# Design review: a 67-residue minibinder against Legionella israelensis RNA 2',3'-cyclic phosphodiesterase

## The target and its site

The target is the RNA 2',3'-cyclic phosphodiesterase of Legionella israelensis, an enzyme that acts on cyclic phosphate ends of RNA. The sequence used may be one domain of it.

Target sequence: MSEQKSARYFFALWPDDKTAGRLYKAAVNAIKIADCKFIQASKLHITLIYLGAVDAKYLEQAQKIADQLHIKPFKLQISRLNQWRHAHLLWLGTENAPKELIQLFNHLKLKLKEIGYTSEKRIFIPHITVARRCHYDHTSTKIEPVEWQVKDFHLVKSTNTGQESVYESVASWPLLSR

The site combines strands and loops. Its strands supply Arg8, Thr47, Tyr50, Trp84, His88, Leu89, Thr129, Arg132, Ser158, Asn160, Ser165 and Tyr167. Its loops add, among others, Arg85, His86, Ala87, Glu120, Arg122, Arg133, His135, Tyr136 and Asp137. The surface is therefore rich in arginine and histidine, with aromatic and aliphatic patches between them and a few acidic residues at the edges.

The binder is a minibinder with an arginine-rich N-terminus and acidic helices.

Starting design: RRRRSRFRLRVSPDLRRRFGPILARARRLGPADGDDGDVLYEFDDDLIDELTDDMDIDELINLSYRQ

The predicted pose of the binder on its target:
Amino acid sequence: MSEQKSARYFFALWPDDKTAGRLYKAAVNAIKIADCKFIQASKLHITLIYLGAVDAKYLEQAQKIADQLHIKPFKLQISRLNQWRHAHLLWLGTENAPKELIQLFNHLKLKLKEIGYTSEKRIFIPHITVARRCHYDHTSTKIEPVEWQVKDFHLVKSTNTGQESVYESVASWPLLSR
Amino acid sequence: RRRRSRFRLRVSPDLRRRFGPILARARRLGPADGDDGDVLYEFDDDLIDELTDDMDIDELINLSYRQ
């Protein structure tokens, strides 16, 4: 198997270190019963589109699509802790997804479908997974809000090096006011 | 407290290659709809934990939204 086929790729919103630290702290403060495994601050993100194990030609086409997107920067207020019980995951979310975020997702999805991206018919739920192996029920609750000024999005490479995935931003695109 | 549950996941050929030992412990339900080679499996809570240890979080979420 080629090295490119062994890696996985996704488009994501990726917070700077300061914002990631605040998100991590908010998660630790909100999750009172620690039966969970927390996700490291450096891995916190919102996935826009999961591409998976794709070849170099497809990846080049995906990047050209991203080159052509023009979405304004936006503020994202992270304000709730939620749970997906079936996957034993806790995640942070927003009560009000900015329209720019929805536009970014929809434009990526529509353009990627032109080169063969297949998506399930599902509602886009912007989320930041913060903990795994969460077996206790956690009622959805408000948290002290974290403001994330979103100025770019990234193509992220995920490489499994044994027991964990290592994420690397291999390209990024600024969100432009004009 | 902890709820026991079973969860069905649609597993692609790539995921079957990666997670063969874990899938051998799940209940195989048969081919999923479509011509993509996906197979439907049923997992208990302990097996879901093992998947989340070895799988990208976003990969698992995408599986959860598939039929």

In the starting model, binder Arg1 and Arg2 lay near Tyr136 and His135, Phe7 sat against His86, and Asp45 and Asp49 hydrogen-bonded to His88. Farther along, Ile61 covered Trp84 and Leu89. Every structure, contact and outcome here was computed by a structure prediction model; none has been tested at the bench.

Each variant below carried one mutation and was compared with the running best at that point.

## p.Arg1Leu

The first variant replaced the arginine at the binder's N-terminal loop with leucine, and it was predicted to bind worse. Arg1 had rested against target Tyr136. Leu1 could not be placed with confidence, so that contact was no longer supported. Leucine is shorter and uncharged, which may leave it less able to settle beside the tyrosine. Arg1 was kept.

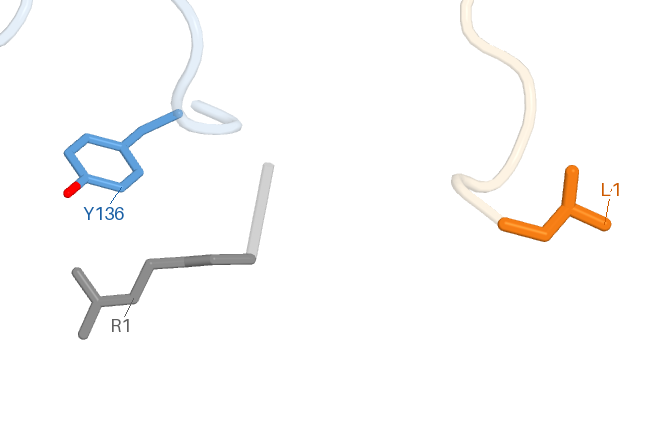
Close-up of p.Arg1Leu laid onto the earlier design's pose, with the old side chain gray, the new one orange and target Tyr136 blue. Only one of the repeated predictions is pictured each time, with dashes for its possible hydrogen bonds; some don't hold up in repeat predictions, and the text doesn't count them.

## p.Phe7Leu

This mutation exchanged one hydrophobic residue for a smaller one on the binder's first strand. The variant was predicted to bind better and became the running best. Leu7 still lay against target His86, as Phe7 had. Elsewhere, the hydrogen bond from Arg2 to His135 and the one from the Thr52 backbone to Arg132 both disappeared. The contacts therefore do not explain the gain; they show only that an aromatic ring was not needed to cover His86.

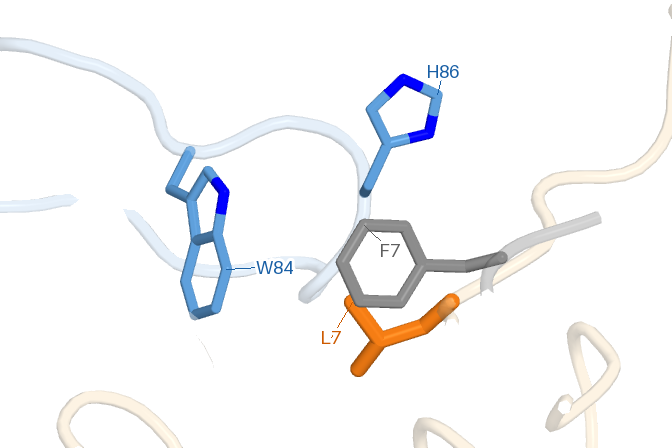
Close-up of p.Phe7Leu, with target Trp84 and His86.

## p.Tyr65Phe

Near the end of the binder's third helix, tyrosine became phenylalanine, which removes a single hydroxyl. Predicted affinity fell. Tyr65 had made only marginal contact with target Lys121 and Arg122, while Phe65 had no reliably modelled position. Losing a polar group beside two charged residues may have mattered, though such thin contacts make this a tentative reading. Tyr65 stayed.

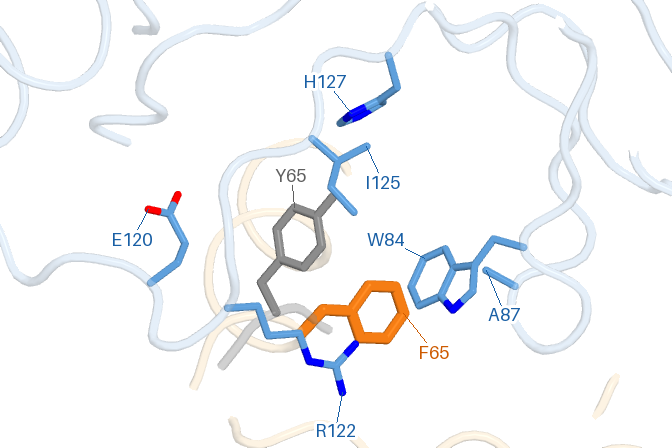
Close-up of p.Tyr65Phe laid onto the earlier design's pose, with target Trp84, Ala87, Glu120, Arg122, Ile125 and His127.

## p.Asp54Gln

Here an acidic residue on the second helix was replaced by a neutral, longer one. The variant was predicted to bind far better, and Gln54 was carried forward with Leu7. Asp54 had only grazed target Asn160; at Gln54 the binder's backbone, not the new side chain, hydrogen-bonded to Asn160.

The whole pose also shifted. Asp14 gained a salt bridge with Arg8, Asp49 came to rest against His135, and Asp58 reached Phe10. The benefit may owe more to this resettling than to anything the glutamine side chain touches.

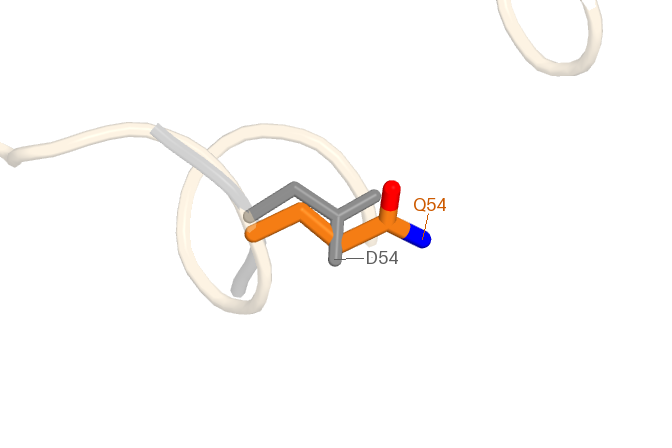
Close-up of p.Asp54Gln, where no target residue is close enough to be drawn.

## p.Leu7Lys

Position 7 was revisited, this time with a long, positively charged side chain. The variant was predicted to bind far worse. Lys7 still lay against His86, so contact with that residue was not what changed. Around it, Ile48 lost Ala87, Asp49 lost His135, and Asp53 lost its salt bridge with Arg132, despite new contacts from Thr52, Asp56 and Asp58 to Arg132, Tyr50 and Thr47. A likely reason is that a positive charge suits this spot poorly, with target Arg85 nearby. Leu7 remained.

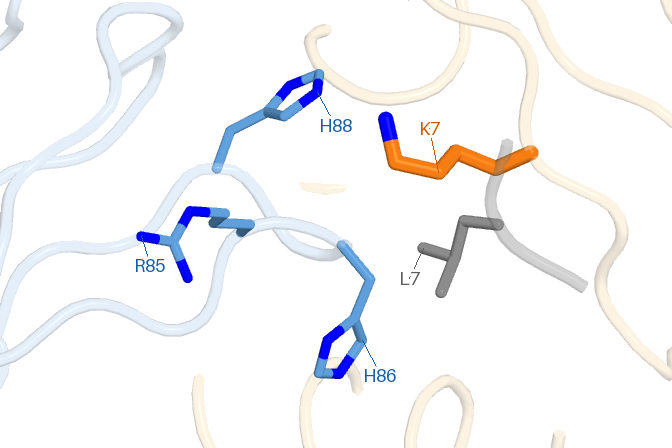
Close-up of p.Leu7Lys, with target Arg85, His86 and His88.

## p.Asp53Glu

This mutation kept the negative charge on the second helix and lengthened the side chain. Even so, predicted affinity fell sharply. Glu53 preserved the salt bridges of Asp53 with target Arg132 and Arg133, and also lay against Arg132. What went missing was Ile57's contact with Leu89 and Arg132. Since the charge was unchanged, the extra length is the likelier problem, perhaps by disturbing that neighbouring hydrophobic contact. Asp53 was retained.

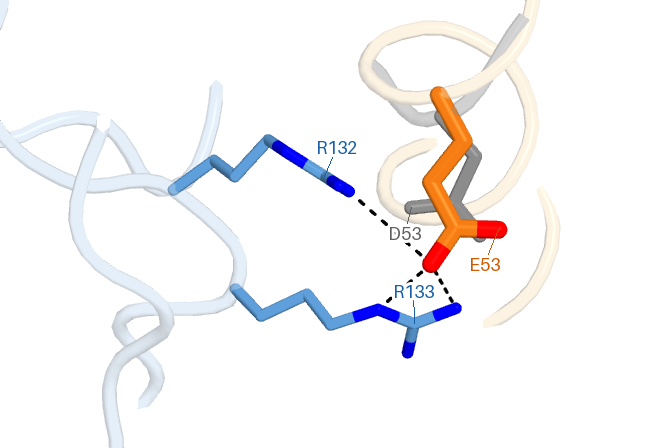
Close-up of p.Asp53Glu, with target Arg132 and Arg133.

## p.Glu59Asp

On the third helix, glutamate was shortened to aspartate, again without a change of charge. The variant was predicted to bind far worse. Glu59 had formed a salt bridge with target Arg8 and lain against Tyr50; Asp59 only skimmed both. The shorter side chain probably reached too little of either residue. Asp45 also lost His88, and Ile48 lost Ala87, while Thr52 and Met55 gained backbone hydrogen bonds to Arg132. Glu59 stayed in place.

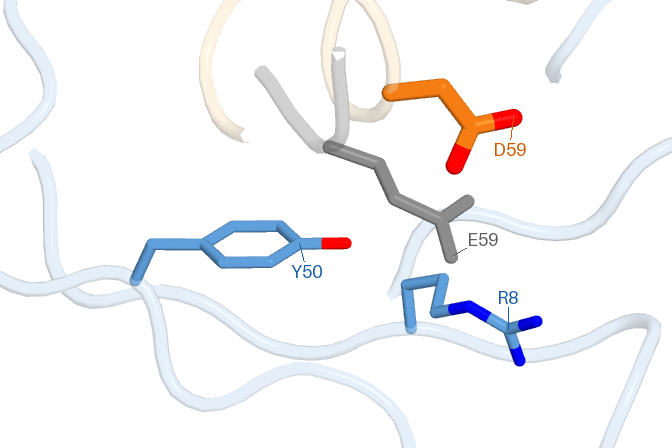
Close-up of p.Glu59Asp, with target Arg8 and Tyr50.

## p.Asp58Glu

The neighbouring position received the opposite exchange, aspartate to the longer glutamate. This variant was predicted to bind better, and Glu58 joined Leu7 and Gln54 in the running best. Asp58 had touched Phe10 and Tyr50 and hydrogen-bonded to His45 and Thr47. Glu58 lay against Thr47 and Tyr50, made a salt bridge with Arg122 and hydrogen-bonded to His127.

The added reach probably helped by bringing the negative charge to Arg122. It came at a price, as Glu59 lost its salt bridge with Arg8, but Ser5 and Asp56 gained hydrogen bonds to His88 and Tyr50.

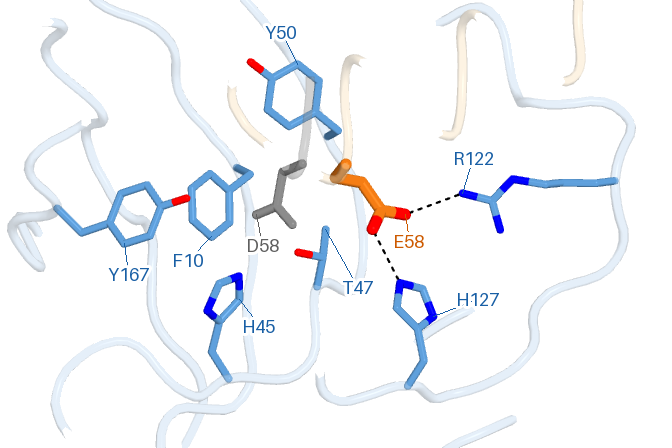
Close-up of p.Asp58Glu, with target Phe10, His45, Thr47, Tyr50, Arg122, His127 and Tyr167.

## p.Ile61Tyr

A compact aliphatic residue on the third helix gave way to a bulky aromatic one. The variant was predicted to bind far worse. Ile61 had covered target Trp84 and Leu89; Tyr61 kept Trp84, lost Leu89 and moved against Arg122, with a backbone hydrogen bond there. Glu58 then lost its salt bridge with Arg122, and Ser64 and Tyr65 lost their contacts with His86. The tyrosine was probably too large to fit without displacing these neighbours. Ile61 was kept.

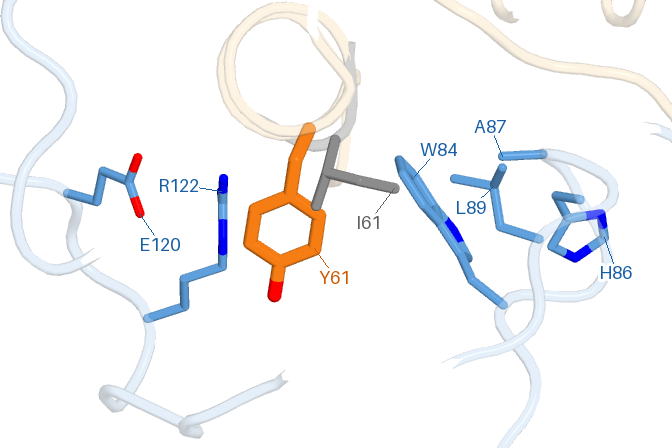
Close-up of p.Ile61Tyr, with target Trp84, His86, Ala87, Leu89, Glu120 and Arg122.

## p.Arg3Glu

This mutation reversed the charge in the N-terminal loop, and the variant was predicted to bind worse. Arg3 had formed a salt bridge with target Asp137 and shared a backbone-to-backbone hydrogen bond with His135, although it also sat near the like-charged Arg85. Glu3 held no steady contact with the target. Repulsion between glutamate and Asp137 is the simplest explanation, and any relief near Arg85 did not make up for it. Arg3 remained.

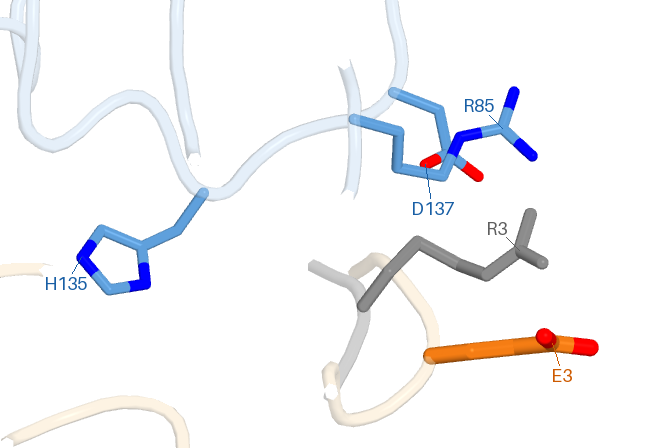
Close-up of p.Arg3Glu, with target Arg85, His135 and Asp137.

## p.Glu59Gly

Position 59 was tested again, now with the side chain removed altogether. The variant was predicted to bind far worse. In the running best, Glu59 lay against target Tyr50; Gly59 scarcely reached it. The pose shifted, with Asp14 trading its salt bridge with Arg8 for contacts with Thr118, and Arg2 leaving Tyr136. Glycine offers no side chain to cover Tyr50 and can loosen a helix, so either effect may have contributed. Glu59 was retained.

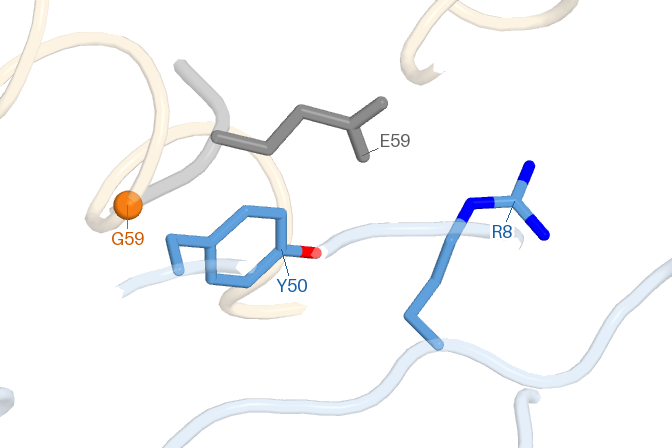
Close-up of p.Glu59Gly, with target Arg8 and Tyr50.

## p.Asp49Ala

On the second helix, an acidic residue was cut back to a small neutral one, and predicted affinity dropped by a large margin. Asp49 had hydrogen-bonded to target His88 and His135 and made a salt bridge with Arg133. Ala49 merely brushed the two histidines. Losing the charge and polarity among these residues fits the result. The pose also moved, and Arg2 and Arg3 lost contacts with His135. Asp49 stayed.

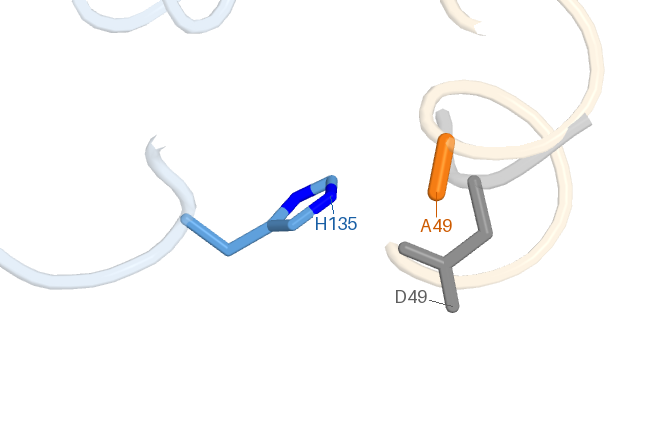
Close-up of p.Asp49Ala, with the old binder laid onto the new pose and target His135 shown.

## p.Ile48Leu

This was a subtle exchange: two aliphatic side chains of equal size but different branching. Nevertheless, the variant was predicted to bind far worse. Ile48 had lain against target Ala87 and His88, whereas Leu48 made only faint contact with His86 and His88. Nearby, Asp45 and Asp49 lost their hydrogen bonds to His88. With size and polarity matched, side-chain shape is the likely cause. Ile48 was kept.

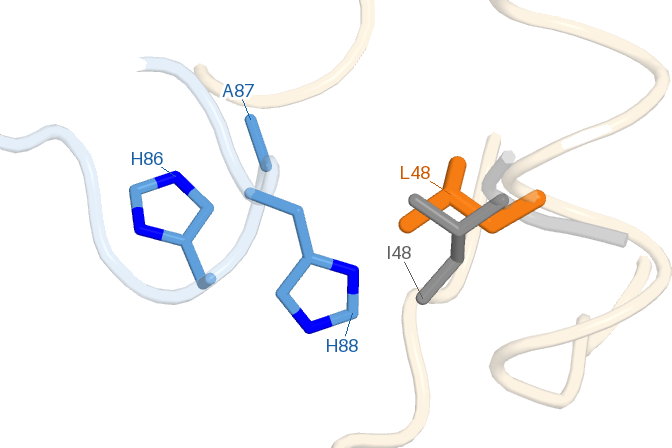
Close-up of p.Ile48Leu, with target His86, Ala87 and His88.

## p.Ile61Met

Position 61 returned with a longer, flexible hydrophobic residue. The variant was predicted to bind worse, though not by the large margin seen with tyrosine. Met61 still covered target Trp84 but lost Leu89. Ser64 lost its hydrogen bond to His86, and Tyr65 its contacts with His86 and Arg122. As with tyrosine, a side chain of different shape appears to fit less well than isoleucine. Ile61 remained.

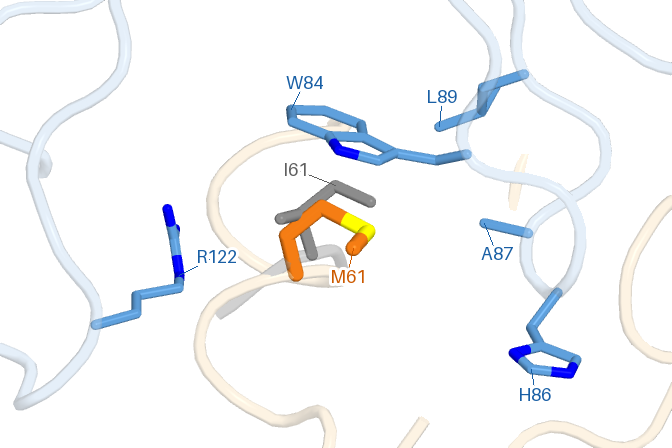
Close-up of p.Ile61Met, with target Trp84, His86, Ala87, Leu89 and Arg122.

## p.Glu59Asn

A third replacement at position 59 was both shorter than glutamate and neutral. It, too, was predicted to bind far worse. Asn59 kept its contact with target Tyr50, so that contact alone was not enough. The pose shifted, Asp14 lost its salt bridge with Arg8, and Arg18 moved from Arg8 to the Tyr50 backbone. Lost length, lost charge or both could be responsible. Glu59 stayed.

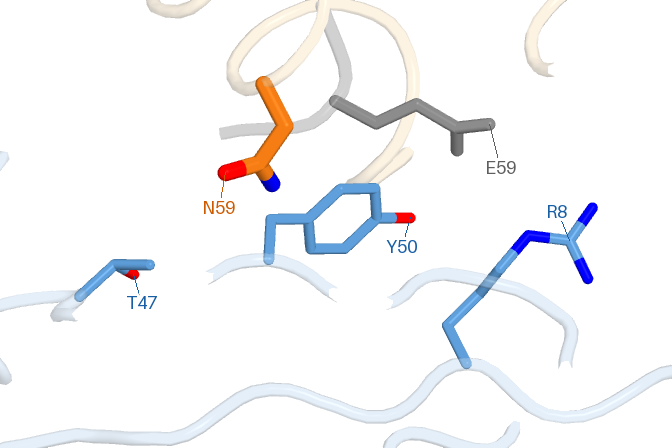
Close-up of p.Glu59Asn, with target Arg8, Thr47 and Tyr50.

## p.Asp14Asn

On the first helix, this mutation removed a negative charge while hardly altering size. The variant was predicted to bind worse. Asp14 had formed a salt bridge with target Arg8, and Asn14 had little contact with it. Because the two side chains are so alike in size, the missing charge is the probable reason. Asp14 was retained.

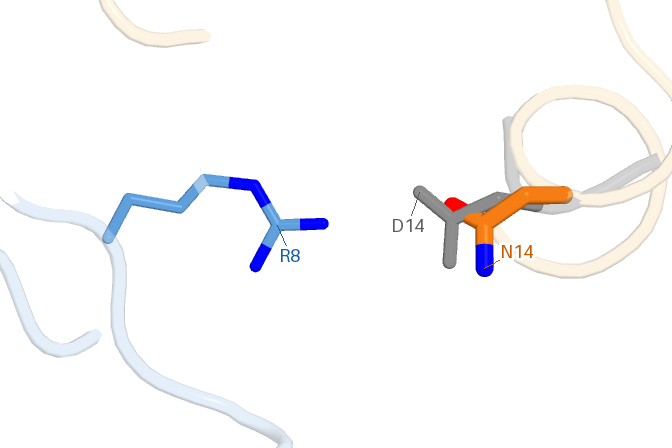
Close-up of p.Asp14Asn, with target Arg8.

## p.Glu58Tyr

Finally, the glutamate at position 58 was exchanged for a large neutral aromatic. The variant was predicted to bind far worse. Tyr58 lay against target Thr47, Tyr50 and His127, but the salt bridge with Arg122 and the hydrogen bond to His127 were gone. The pose shifted, and Asp56 lost hydrogen bonds to Tyr50 and Ser158. Aromatic contact apparently could not replace a negative charge beside Arg122. Glu58 was kept.

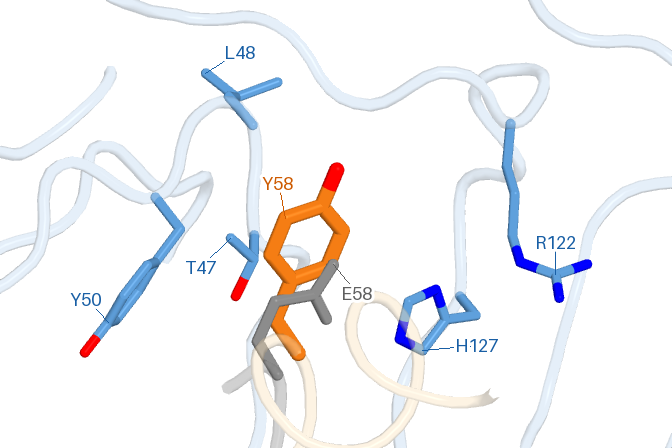
Close-up of p.Glu58Tyr, with target Thr47, Leu48, Tyr50, Arg122 and His127.

## The overall best: p.Phe7Leu/Asp54Gln/Asp58Glu

The best design carries these three mutations and is predicted to bind far better than the start, through a confidently modelled interface.

Final design: RRRRSRLRLRVSPDLRRRFGPILARARRLGPADGDDGDVLYEFDDDLIDELTDQMDIEELINLSYRQ

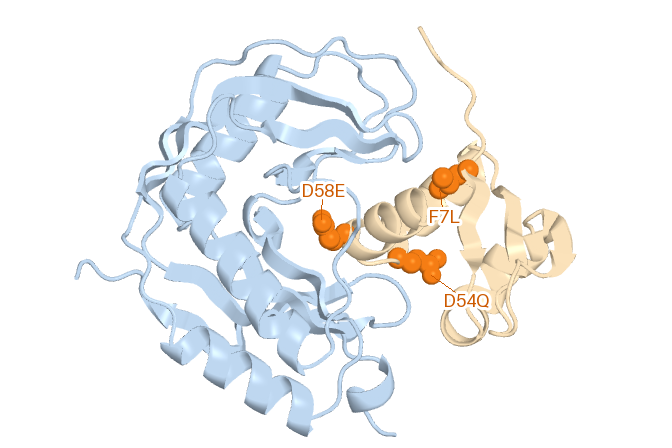
The whole final complex, with the target pale blue, the binder pale orange and the side chains that differ from the start shown as orange spheres.

## What this target wants from a binder

The predictions favor acidic side chains of the right length facing the target's basic residues. Asp14 serves Arg8, Asp49 serves Arg133 and the histidines His88 and His135, Asp53 serves Arg132 and Arg133, and Glu58 serves Arg122. Length matters as much as charge: glutamate was favored over aspartate at 58 and 59, but aspartate over glutamate at 53. At 59, aspartate, glycine and asparagine all fared far worse, even though asparagine still touched Tyr50.

The hydrophobic positions call for compact aliphatic residues. Isoleucine is favored at 48, beside Ala87 and His88, and at 61, over Trp84 and Leu89; leucine at 48 and tyrosine or methionine at 61 were all predicted to be worse. At position 7, beside His86, leucine was favored over both phenylalanine and lysine, though its advantage over phenylalanine remains unexplained.

In the N-terminal loop, arginine is favored at 1, near Tyr136, and at 3, where it meets Asp137. Tyr65 is worth keeping, on thinner evidence. Gln54 is favored over aspartate, but its benefit came with a shift of the whole pose and should not be credited to a side-chain contact.

What to avoid follows from this: neutralizing the acids that face arginine, placing a positive charge at position 7, reversing the charge at position 3, and forcing bulk into position 61. Keeping one contact is no guarantee either, since several variants did so and still lost predicted affinity as neighbouring contacts changed.